Q: Which surface of the target, an HTH asnC-type domain-containing protein from Bacillales, does this antibody Fv cover?

Target: MDQIDLQILELLKHNARISFSELGRKVNMTQPAVSERVKRLEEKGVITGYRAVLSPDKMGKGVTAFILIQASHCDRLTAFAKQSQEVAEIYQVSGLYNFLMKIETASMKSLETFIYQCSEYGHTTTMTVLSIPLDQQA

Starting design: VH: EVQLVQSGAEVKKPGSSVKVSCKASGGTFSTSRISWVRQAPGQGLEWMGAISPRNGTTNYAQKFQGRVTITADESTSTAYMELSSLRSEDTAVYYCARLHRKPPYLDYWGQGTLVTVSS VL: NFMLTQPHSVSESPGKTVTISCTRSSGDIGNHYVQWYQQRPGSAPTTVIYEGDQRPSGVPDRFSGSIDSSSNSASLTISGLKTEDEADYYCQSLDVSTIYFIFGGGTKLTVL

Computed backbone of the complex, before any changes:
Amino acid sequence: MDQIDLQILELLKHNARISFSELGRKVNMTQPAVSERVKRLEEKGVITGYRAVLSPDKMGKGVTAFILIQASHCDRLTAFAKQSQEVAEIYQVSGLYNFLMKIETASMKSLETFIYQCSEYGHTTTMTVLSIPLDQQA
Amino acid sequence: EVQLVQSGAEVKKPGSSVKVSCKASGGTFSTSRISWVRQAPGQGLEWMGAISPRNGTTNYAQKFQGRVTITADESTSTAYMELSSLRSEDTAVYYCARLHRKPPYLDYWGQGTLVTVSS
Amino acid sequence: NFMLTQPHSVSESPGKTVTISCTRSSGDIGNHYVQWYQQRPGSAPTTVIYEGDQRPSGVPDRFSGSIDSSSNSASLTISGLKTEDEADYYCQSLDVSTIYFIFGGGTKLTVL
Repeated sequence: MDQIDLQILELLKHNARISFSELGRKVNMTQPAVSERVKRLEEKGVITGYRAVLSPDKMGKGVTAFILIQASHCDRLTAFAKQSQEVAEIYQVSGLYNFLMKIETASMKSLETFIYQCSEYGHTTTMTVLSIPLDQQA
Repeated sequence: EVQLVQSGAEVKKPGSSVKVSCKASGGTFSTSRISWVRQAPGQGLEWMGAISPRNGTTNYAQKFQGRVTITADESTSTAYMELSSLRSEDTAVYYCARLHRKPPYLDYWGQGTLVTVSS
Repeated sequence: NFMLTQPHSVSESPGKTVTISCTRSSGDIGNHYVQWYQQRPGSAPTTVIYEGDQRPSGVPDRFSGSIDSSSNSASLTISGLKTEDEADYYCQSLDVSTIYFIFGGGTKLTVL
């Protein structure tokens, strides 16, 4: 992966809808040449996909929280999380807790109900997000 | 009809332990969350902790962490609360209560168990 | 974490209306569920209000709950007051971070 590939990736990171002709102009390449580079980056798995970035607030999910869980029943927790619409992300982590979940939900009240469900699987600590000072994905 | 029946009153000496039982009937024990709440004479309600019987998962109030142990036996539909290193200020009525699943609130309470700690 | 503050006592005559307040020390009470429990002398508590304003089956409709975000408080209102309503009343909310049940200090209702 060379410097031109890194420039392409940086431009796509900020605007995934950039045309290949404009992308080519910005990296001083022809449209066919830049298109081939992007195709290779996709085929090699450097670019894993393209997705719309959505506003949780405008989707009716204005409350974000993180739940740390020391799960006693890892398989049961994972199955519960995969079926739960509130769970945006779940990670198995090292340390005192073994799981971290990112939760997006409509209200503090719906968060409360969800936390009760999580507590059946282990000891939990919940942190509500008050603001997002840096969000590189937006 | 859901009922929670607790064990009888106990008199204990300081430094000892007490184990109070709470037998549930008329409902689904394994999917219920059981809380323990105490009330010292003339005082208010104080939450001690809870258990989810199916998973054995417990949550204890910080004040009681290290002294309280809550357990459950699904085969007998019975929850237990054990409080160790008893002091005179642990004299109270101890209640078990069931957490309703949806919506969550304490919907059925046991009759209470008086524990008296005196020398 | 937070505290729930209740008046120590309230009193009112039979047939009248009484309101018991429950003030939350931090965080907007309107964003949280509030439960109310009744404890008659010598008896275990029973639930009279859950989720701020809902009554369990069997609780008379003269018991009502409300939330006032401007004063950061919940209220239990008992209309048509009866002598059997003489009891201690506790409000309760959940501490979302720890899942601890937080009770108010309790209010003794005397029916004169």

A: Mainly the helix from Met108 to Tyr121 and the strand after it, plus nearby His73 and Arg76. All structures and binding effects here are computed, not measured. Numbering is sequential along each chain; binder residues are marked VH or VL, and unmarked residues are the target's. Each step is compared with the template, the best design so far.

Q: What does VH p.Ser52Ala/VH p.Thr57Val/VL p.His32Arg do?

A: Computed binding goes down sharply. Valine lacks the hydroxyl of VH Thr57, which hydrogen-bonds to the Glu120 backbone. But the variant has no reliable pose, and no single mutation can be blamed.

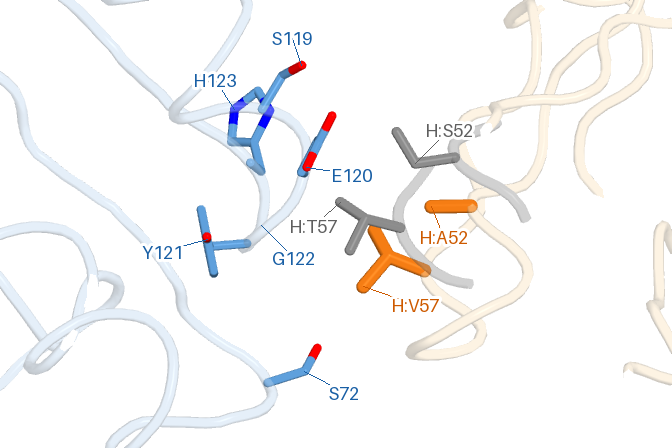
VH p.Ser52Ala/VH p.Thr57Val near Glu120 and Gly122, with old side chains gray, new ones orange and target residues blue. These views use one predicted model apiece and draw its polar contacts as dashes; the text goes by what most predictions agree on, which may be fewer bonds.

Q: And VL p.Gly30Trp/VL p.Ile99His?

A: Predicted binding is about the same, so the template stays. VL Ile99 rests against Ile115 and Tyr116; histidine keeps Ile115 and hydrogen-bonds to Thr124 and Thr126, perhaps an even trade. VL residue 30 only grazes Lys109 either way.

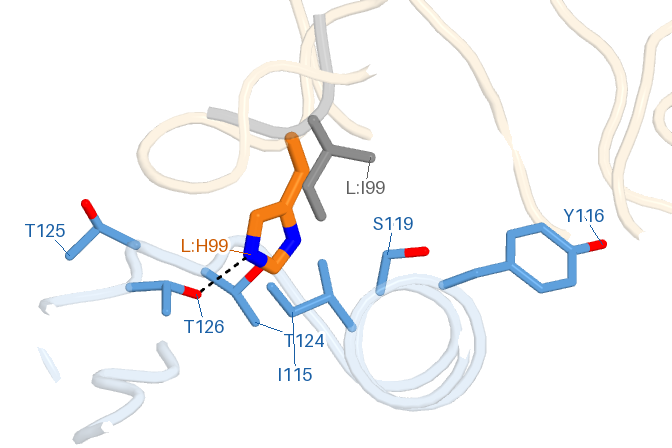
VL p.Ile99His with Ile115, Tyr116, Thr124 and Thr126.

Q: How about VL p.Asn31Phe/VL p.Tyr33Trp?

A: It is predicted to bind more tightly and becomes the template. VL Trp33 keeps tyrosine's packing against Lys109 and Glu112 and adds hydrogen bonds to Thr113, the Lys109 backbone and, through its own backbone, Glu112. VL residue 31 still lies against Met108, while some strand contacts disappear. Tryptophan looks the likelier contributor, though this step doesn't isolate it.

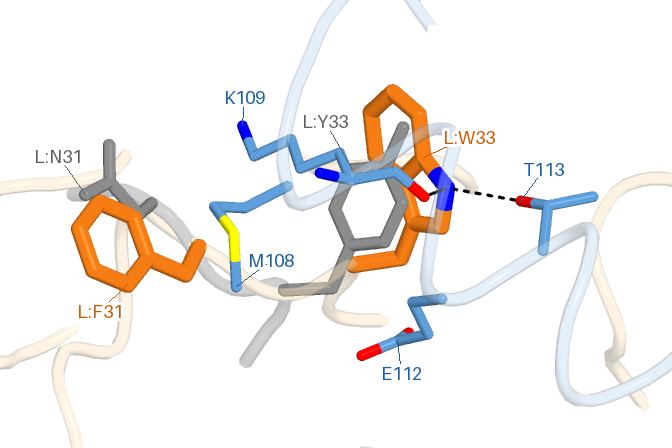
VL p.Asn31Phe/VL p.Tyr33Trp with Met108, Lys109, Glu112 and Thr113.

Q: What comes of VH p.Pro103Ser?

A: Computed binding goes up, and the mutation is carried forward. Proline only brushes Thr113, whereas serine's backbone hydrogen-bonds to Tyr116. The backbones of VH His100 and VH Lys102 also gain bonds to Tyr116 and Gln117, respectively. Removing proline's ring may let CDR-H3 settle against the helix.

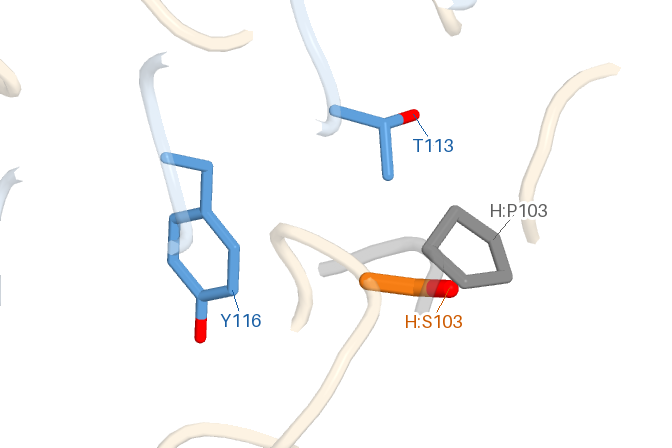
VH p.Pro103Ser with Thr113 and Tyr116.

Q: And VL p.Gly30Asp?

A: It is expected to hurt badly. Contact with Lys109 stays marginal, but VL Trp33 loses its hydrogen bonds to Lys109 and Glu112, and VL Leu94 leaves Glu112. A new salt bridge from VH Arg101 to Glu120 doesn't compensate. The added charge may disturb CDR-L1.

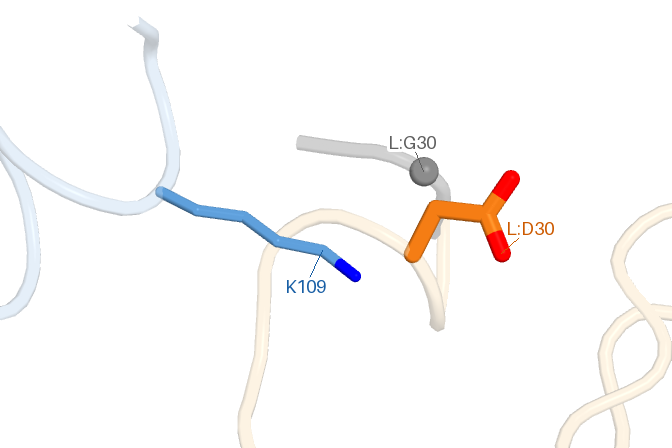
VL p.Gly30Asp beside Lys109.

Q: What about VH p.Lys102Phe?

A: It is predicted to bind much more weakly. The backbone bond to Gln117 disappears, and phenylalanine hardly reaches the target. Bonds from VH His100 to Tyr116 and from CDR-H2 to Arg76 also go, suggesting a disturbance beyond this loop.

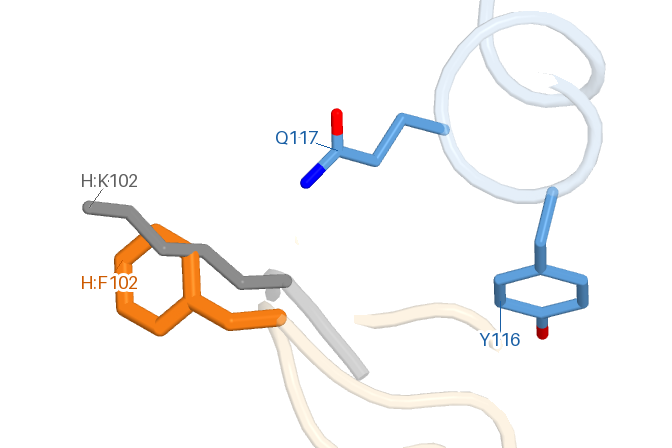
VH p.Lys102Phe with Tyr116 and Gln117.

Q: How does VH p.Arg33Tyr/VL p.His32Asn fare?

A: Computed binding falls steeply. In the template, VH Arg33 hydrogen-bonds to Ser119 and the Tyr116 backbone and lies against Tyr116 and Glu120, while VL His32 bonds to Glu112. Either mutation could matter, since the variant's placement is uncertain.

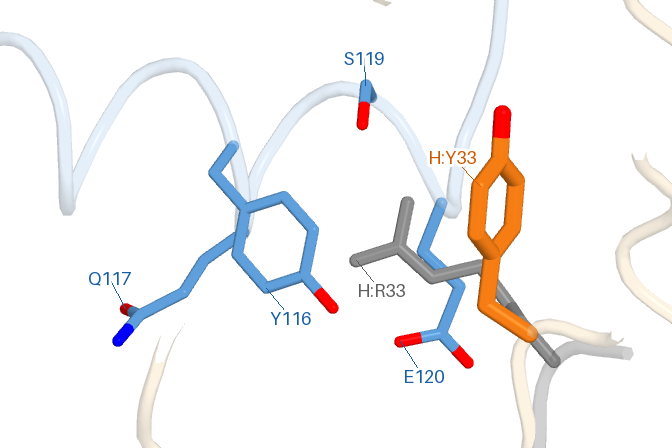
VH p.Arg33Tyr laid onto the template's pose, with Tyr116, Ser119 and Glu120.

Q: And VH p.Arg33Leu alone?

A: It is expected to hurt greatly, with no dependable pose. Leucine's side chain cannot make arginine's hydrogen bonds or complement acidic Glu120, so reach, polarity and positive charge probably matter here.

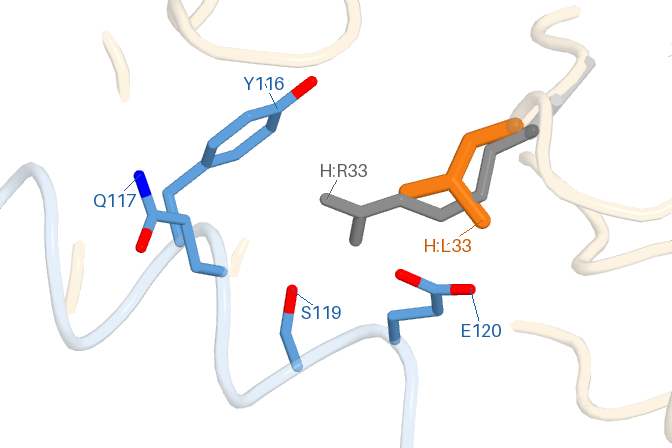
VH p.Arg33Leu laid onto the template's pose, with Tyr116, Ser119 and Glu120.

Q: What does VH p.Thr57Asn/VH p.Pro104Phe do?

A: It is predicted to bind far more weakly. VH Thr57 sits against Gly122 and VH Pro104 against Tyr116. Phenylalanine might crowd that tyrosine, but the new contacts are unresolved and the effects inseparable.

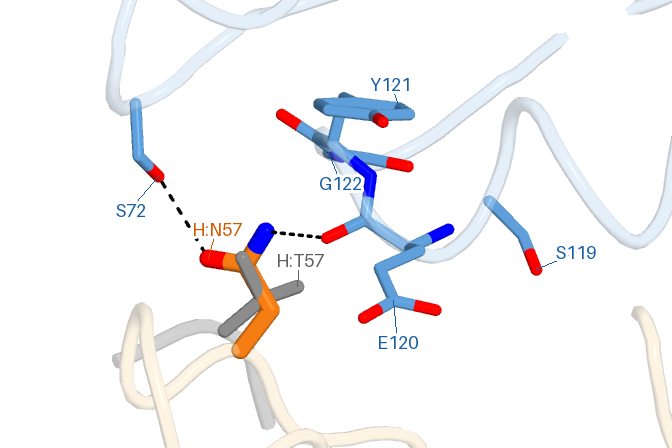
VH p.Thr57Asn near Glu120 and Gly122.

Q: And VH p.Arg33Gly/VH p.Ser52Asp/VH p.His100Asp?

A: Computed binding drops a long way. The VH Arg33 side chain is gone, and an acid replaces VH Ser52 near Glu120. Repulsion is plausible, though there is no trustworthy pose to show it.

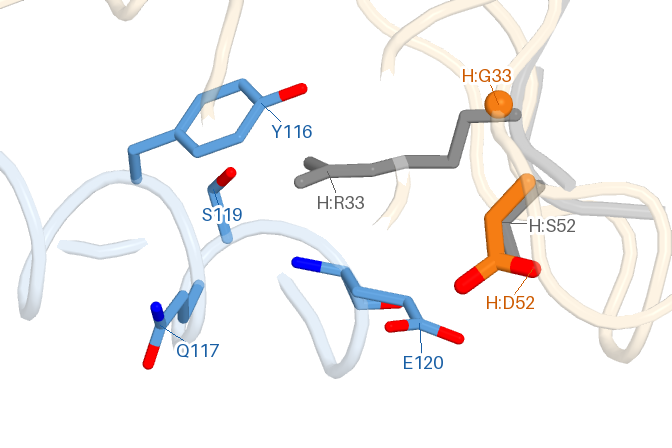
VH p.Arg33Gly/VH p.Ser52Asp laid onto the template's pose, with Tyr116 and Glu120.

Q: How about VH p.Arg33Thr/VH p.Pro104Gly/VL p.Phe31Tyr?

A: This is expected to hurt severely. Both VH mutations shrink residues that contact Tyr116, and the VL mutation adds a hydroxyl near Met108. The complex cannot be modelled with confidence, so their shares are unknown.

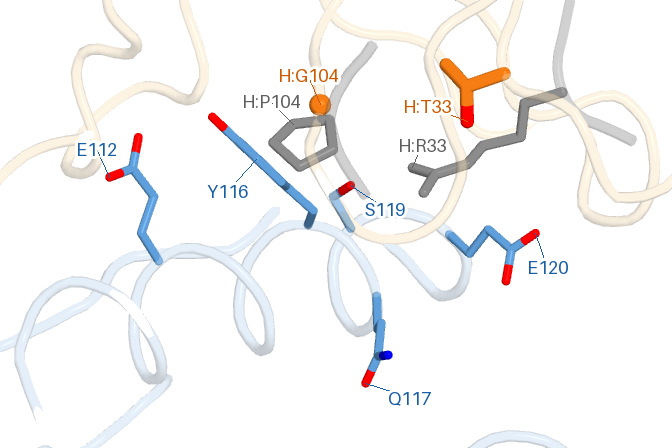
VH p.Arg33Thr/VH p.Pro104Gly with Tyr116, Ser119 and Glu120.

Q: What happens with VH p.Pro104Arg alone?

A: It is predicted to bind much more weakly, without a settled pose. Proline's compact, rigid ring probably suits the aromatic Tyr116 better than a long, charged side chain does.

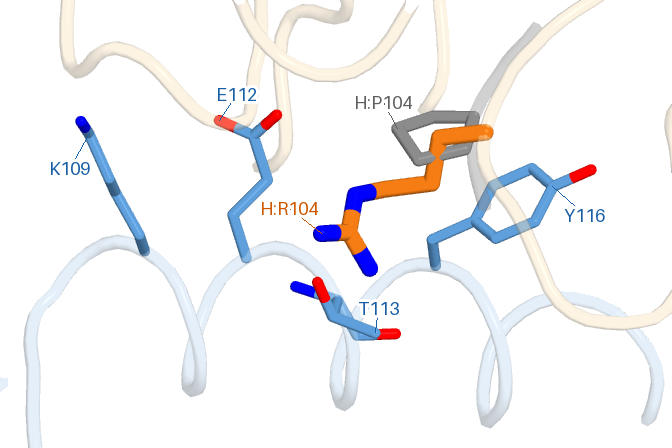
VH p.Pro104Arg laid onto the template's pose, with Glu112, Thr113 and Tyr116.

Q: And VL p.Phe31Val?

A: Computed binding barely moves, and the template stays. Valine meets Met108 as phenylalanine does, so an aromatic ring seems unnecessary.

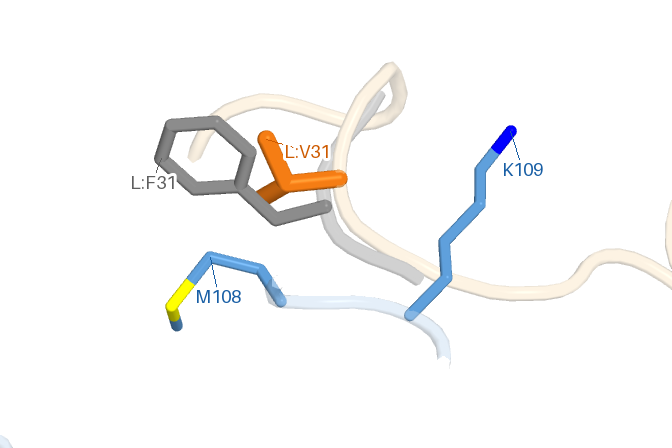
VL p.Phe31Val with Met108 and Lys109.

Q: What about VH p.His100Ser?

A: It is expected to make little difference and is not kept. The hydrogen bond to Tyr116 survives, presumably because it comes from the binder's backbone.

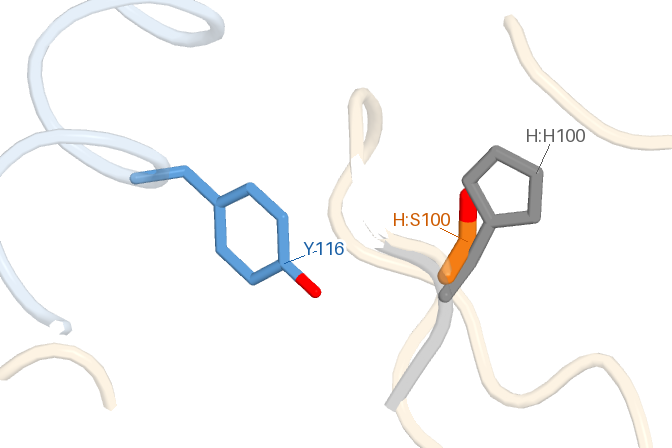
VH p.His100Ser beside Tyr116.

Q: How does VH p.Ser52Tyr/VH p.Arg54Gly/VL p.Trp33Ser fare?

A: Computed binding goes down heavily. VL Ser33 hydrogen-bonds to Glu112 but lacks tryptophan's packing and its bonds to Lys109 and Thr113. VH Gly54 loses arginine's backbone bond and packing with Arg76. VH Tyr52 gains packing against Glu120, apparently too little to compensate.

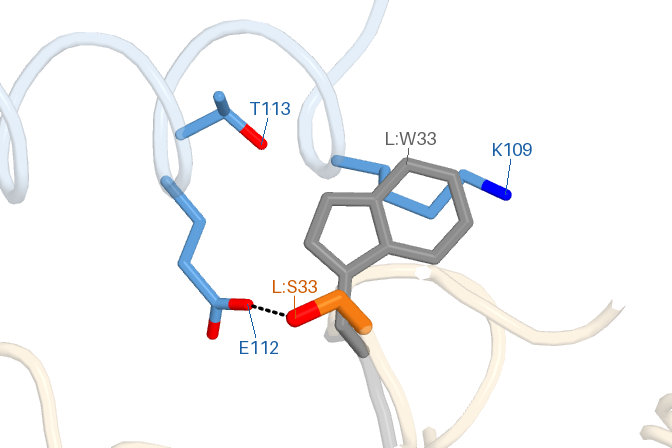
VL p.Trp33Ser with Lys109, Glu112 and Thr113.

Q: And VH p.Arg101Gln?

A: Predicted binding is essentially unchanged, so the template stands. Both residues merely skim Tyr116 and Gln117, leaving little to gain or lose.

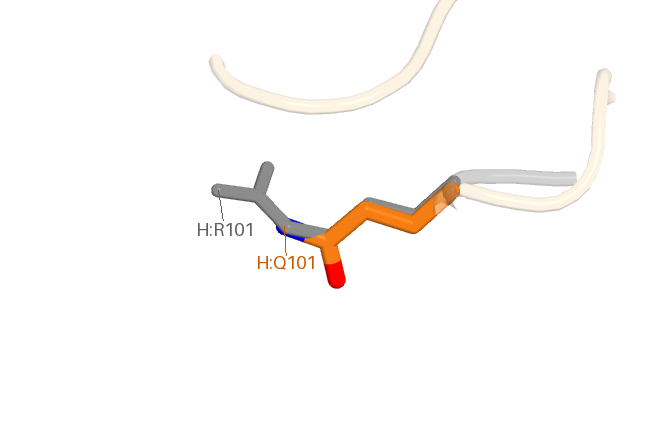
Close-up of VH p.Arg101Gln.

Q: What does VH p.Thr57Phe/VH p.Leu106Phe/VL p.Phe31Asn do?

A: It is predicted to bind more tightly and becomes the template. VH Phe57 keeps threonine's contact with Gly122 and extends to His123, plausibly because a broad ring covers more strand. VH residue 106 has no steady hold on the target before or after, and the restored VL Asn31 still meets Met108. No mutation can take sole credit.

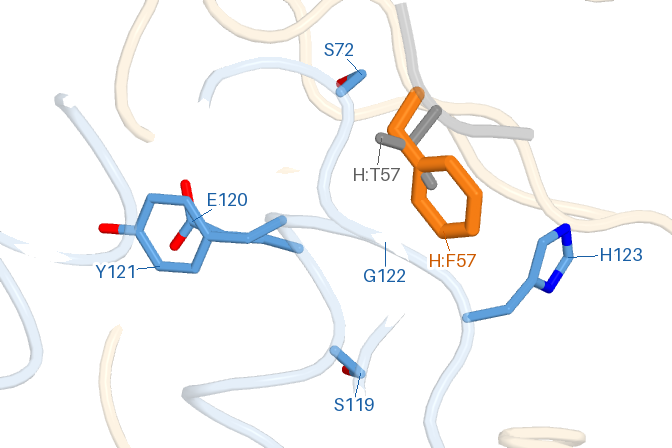
VH p.Thr57Phe with Glu120, Gly122 and His123.

Q: Which design comes out best overall?

A: This template, predicted to bind far more tightly than the start. It carries VH p.Thr57Phe/VH p.Pro103Ser/VH p.Leu106Phe/VL p.Tyr33Trp.

Final design: VH: EVQLVQSGAEVKKPGSSVKVSCKASGGTFSTSRISWVRQAPGQGLEWMGAISPRNGFTNYAQKFQGRVTITADESTSTAYMELSSLRSEDTAVYYCARLHRKSPYFDYWGQGTLVTVSS VL: NFMLTQPHSVSESPGKTVTISCTRSSGDIGNHWVQWYQQRPGSAPTTVIYEGDQRPSGVPDRFSGSIDSSSNSASLTISGLKTEDEADYYCQSLDVSTIYFIFGGGTKLTVL

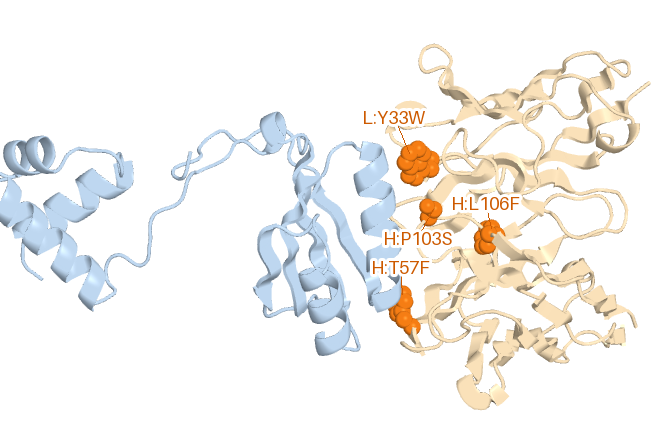
The whole final complex, target pale blue and binder pale orange, with side chains that differ from the start as orange spheres.

Q: So what does this target want from a binder?

A: The predictions favor surrounding Tyr116 with nonpolar side chains: VH Leu99, VH Pro104, VL Leu94 and VL Phe101. Alongside them, they favor long, positive VH Arg33 reaching Ser119 and Glu120, and a CDR-H3 with VH Lys102 and VH Ser103 whose backbone bonds to the helix. VH Arg54 and VH Asn55 supply polar contacts to Arg76 and Glu120.

Large aromatics also appear favored, VL Trp33 against Lys109 and Glu112 and VH Phe57 against the strand, though each arrives with other mutations. VL position 31 and VH positions 100 and 101 tolerate the single substitutions tried. The predictions argue against replacing VH Arg33 or VH Pro104, and against phenylalanine at VH position 102 or aspartate at VL position 30.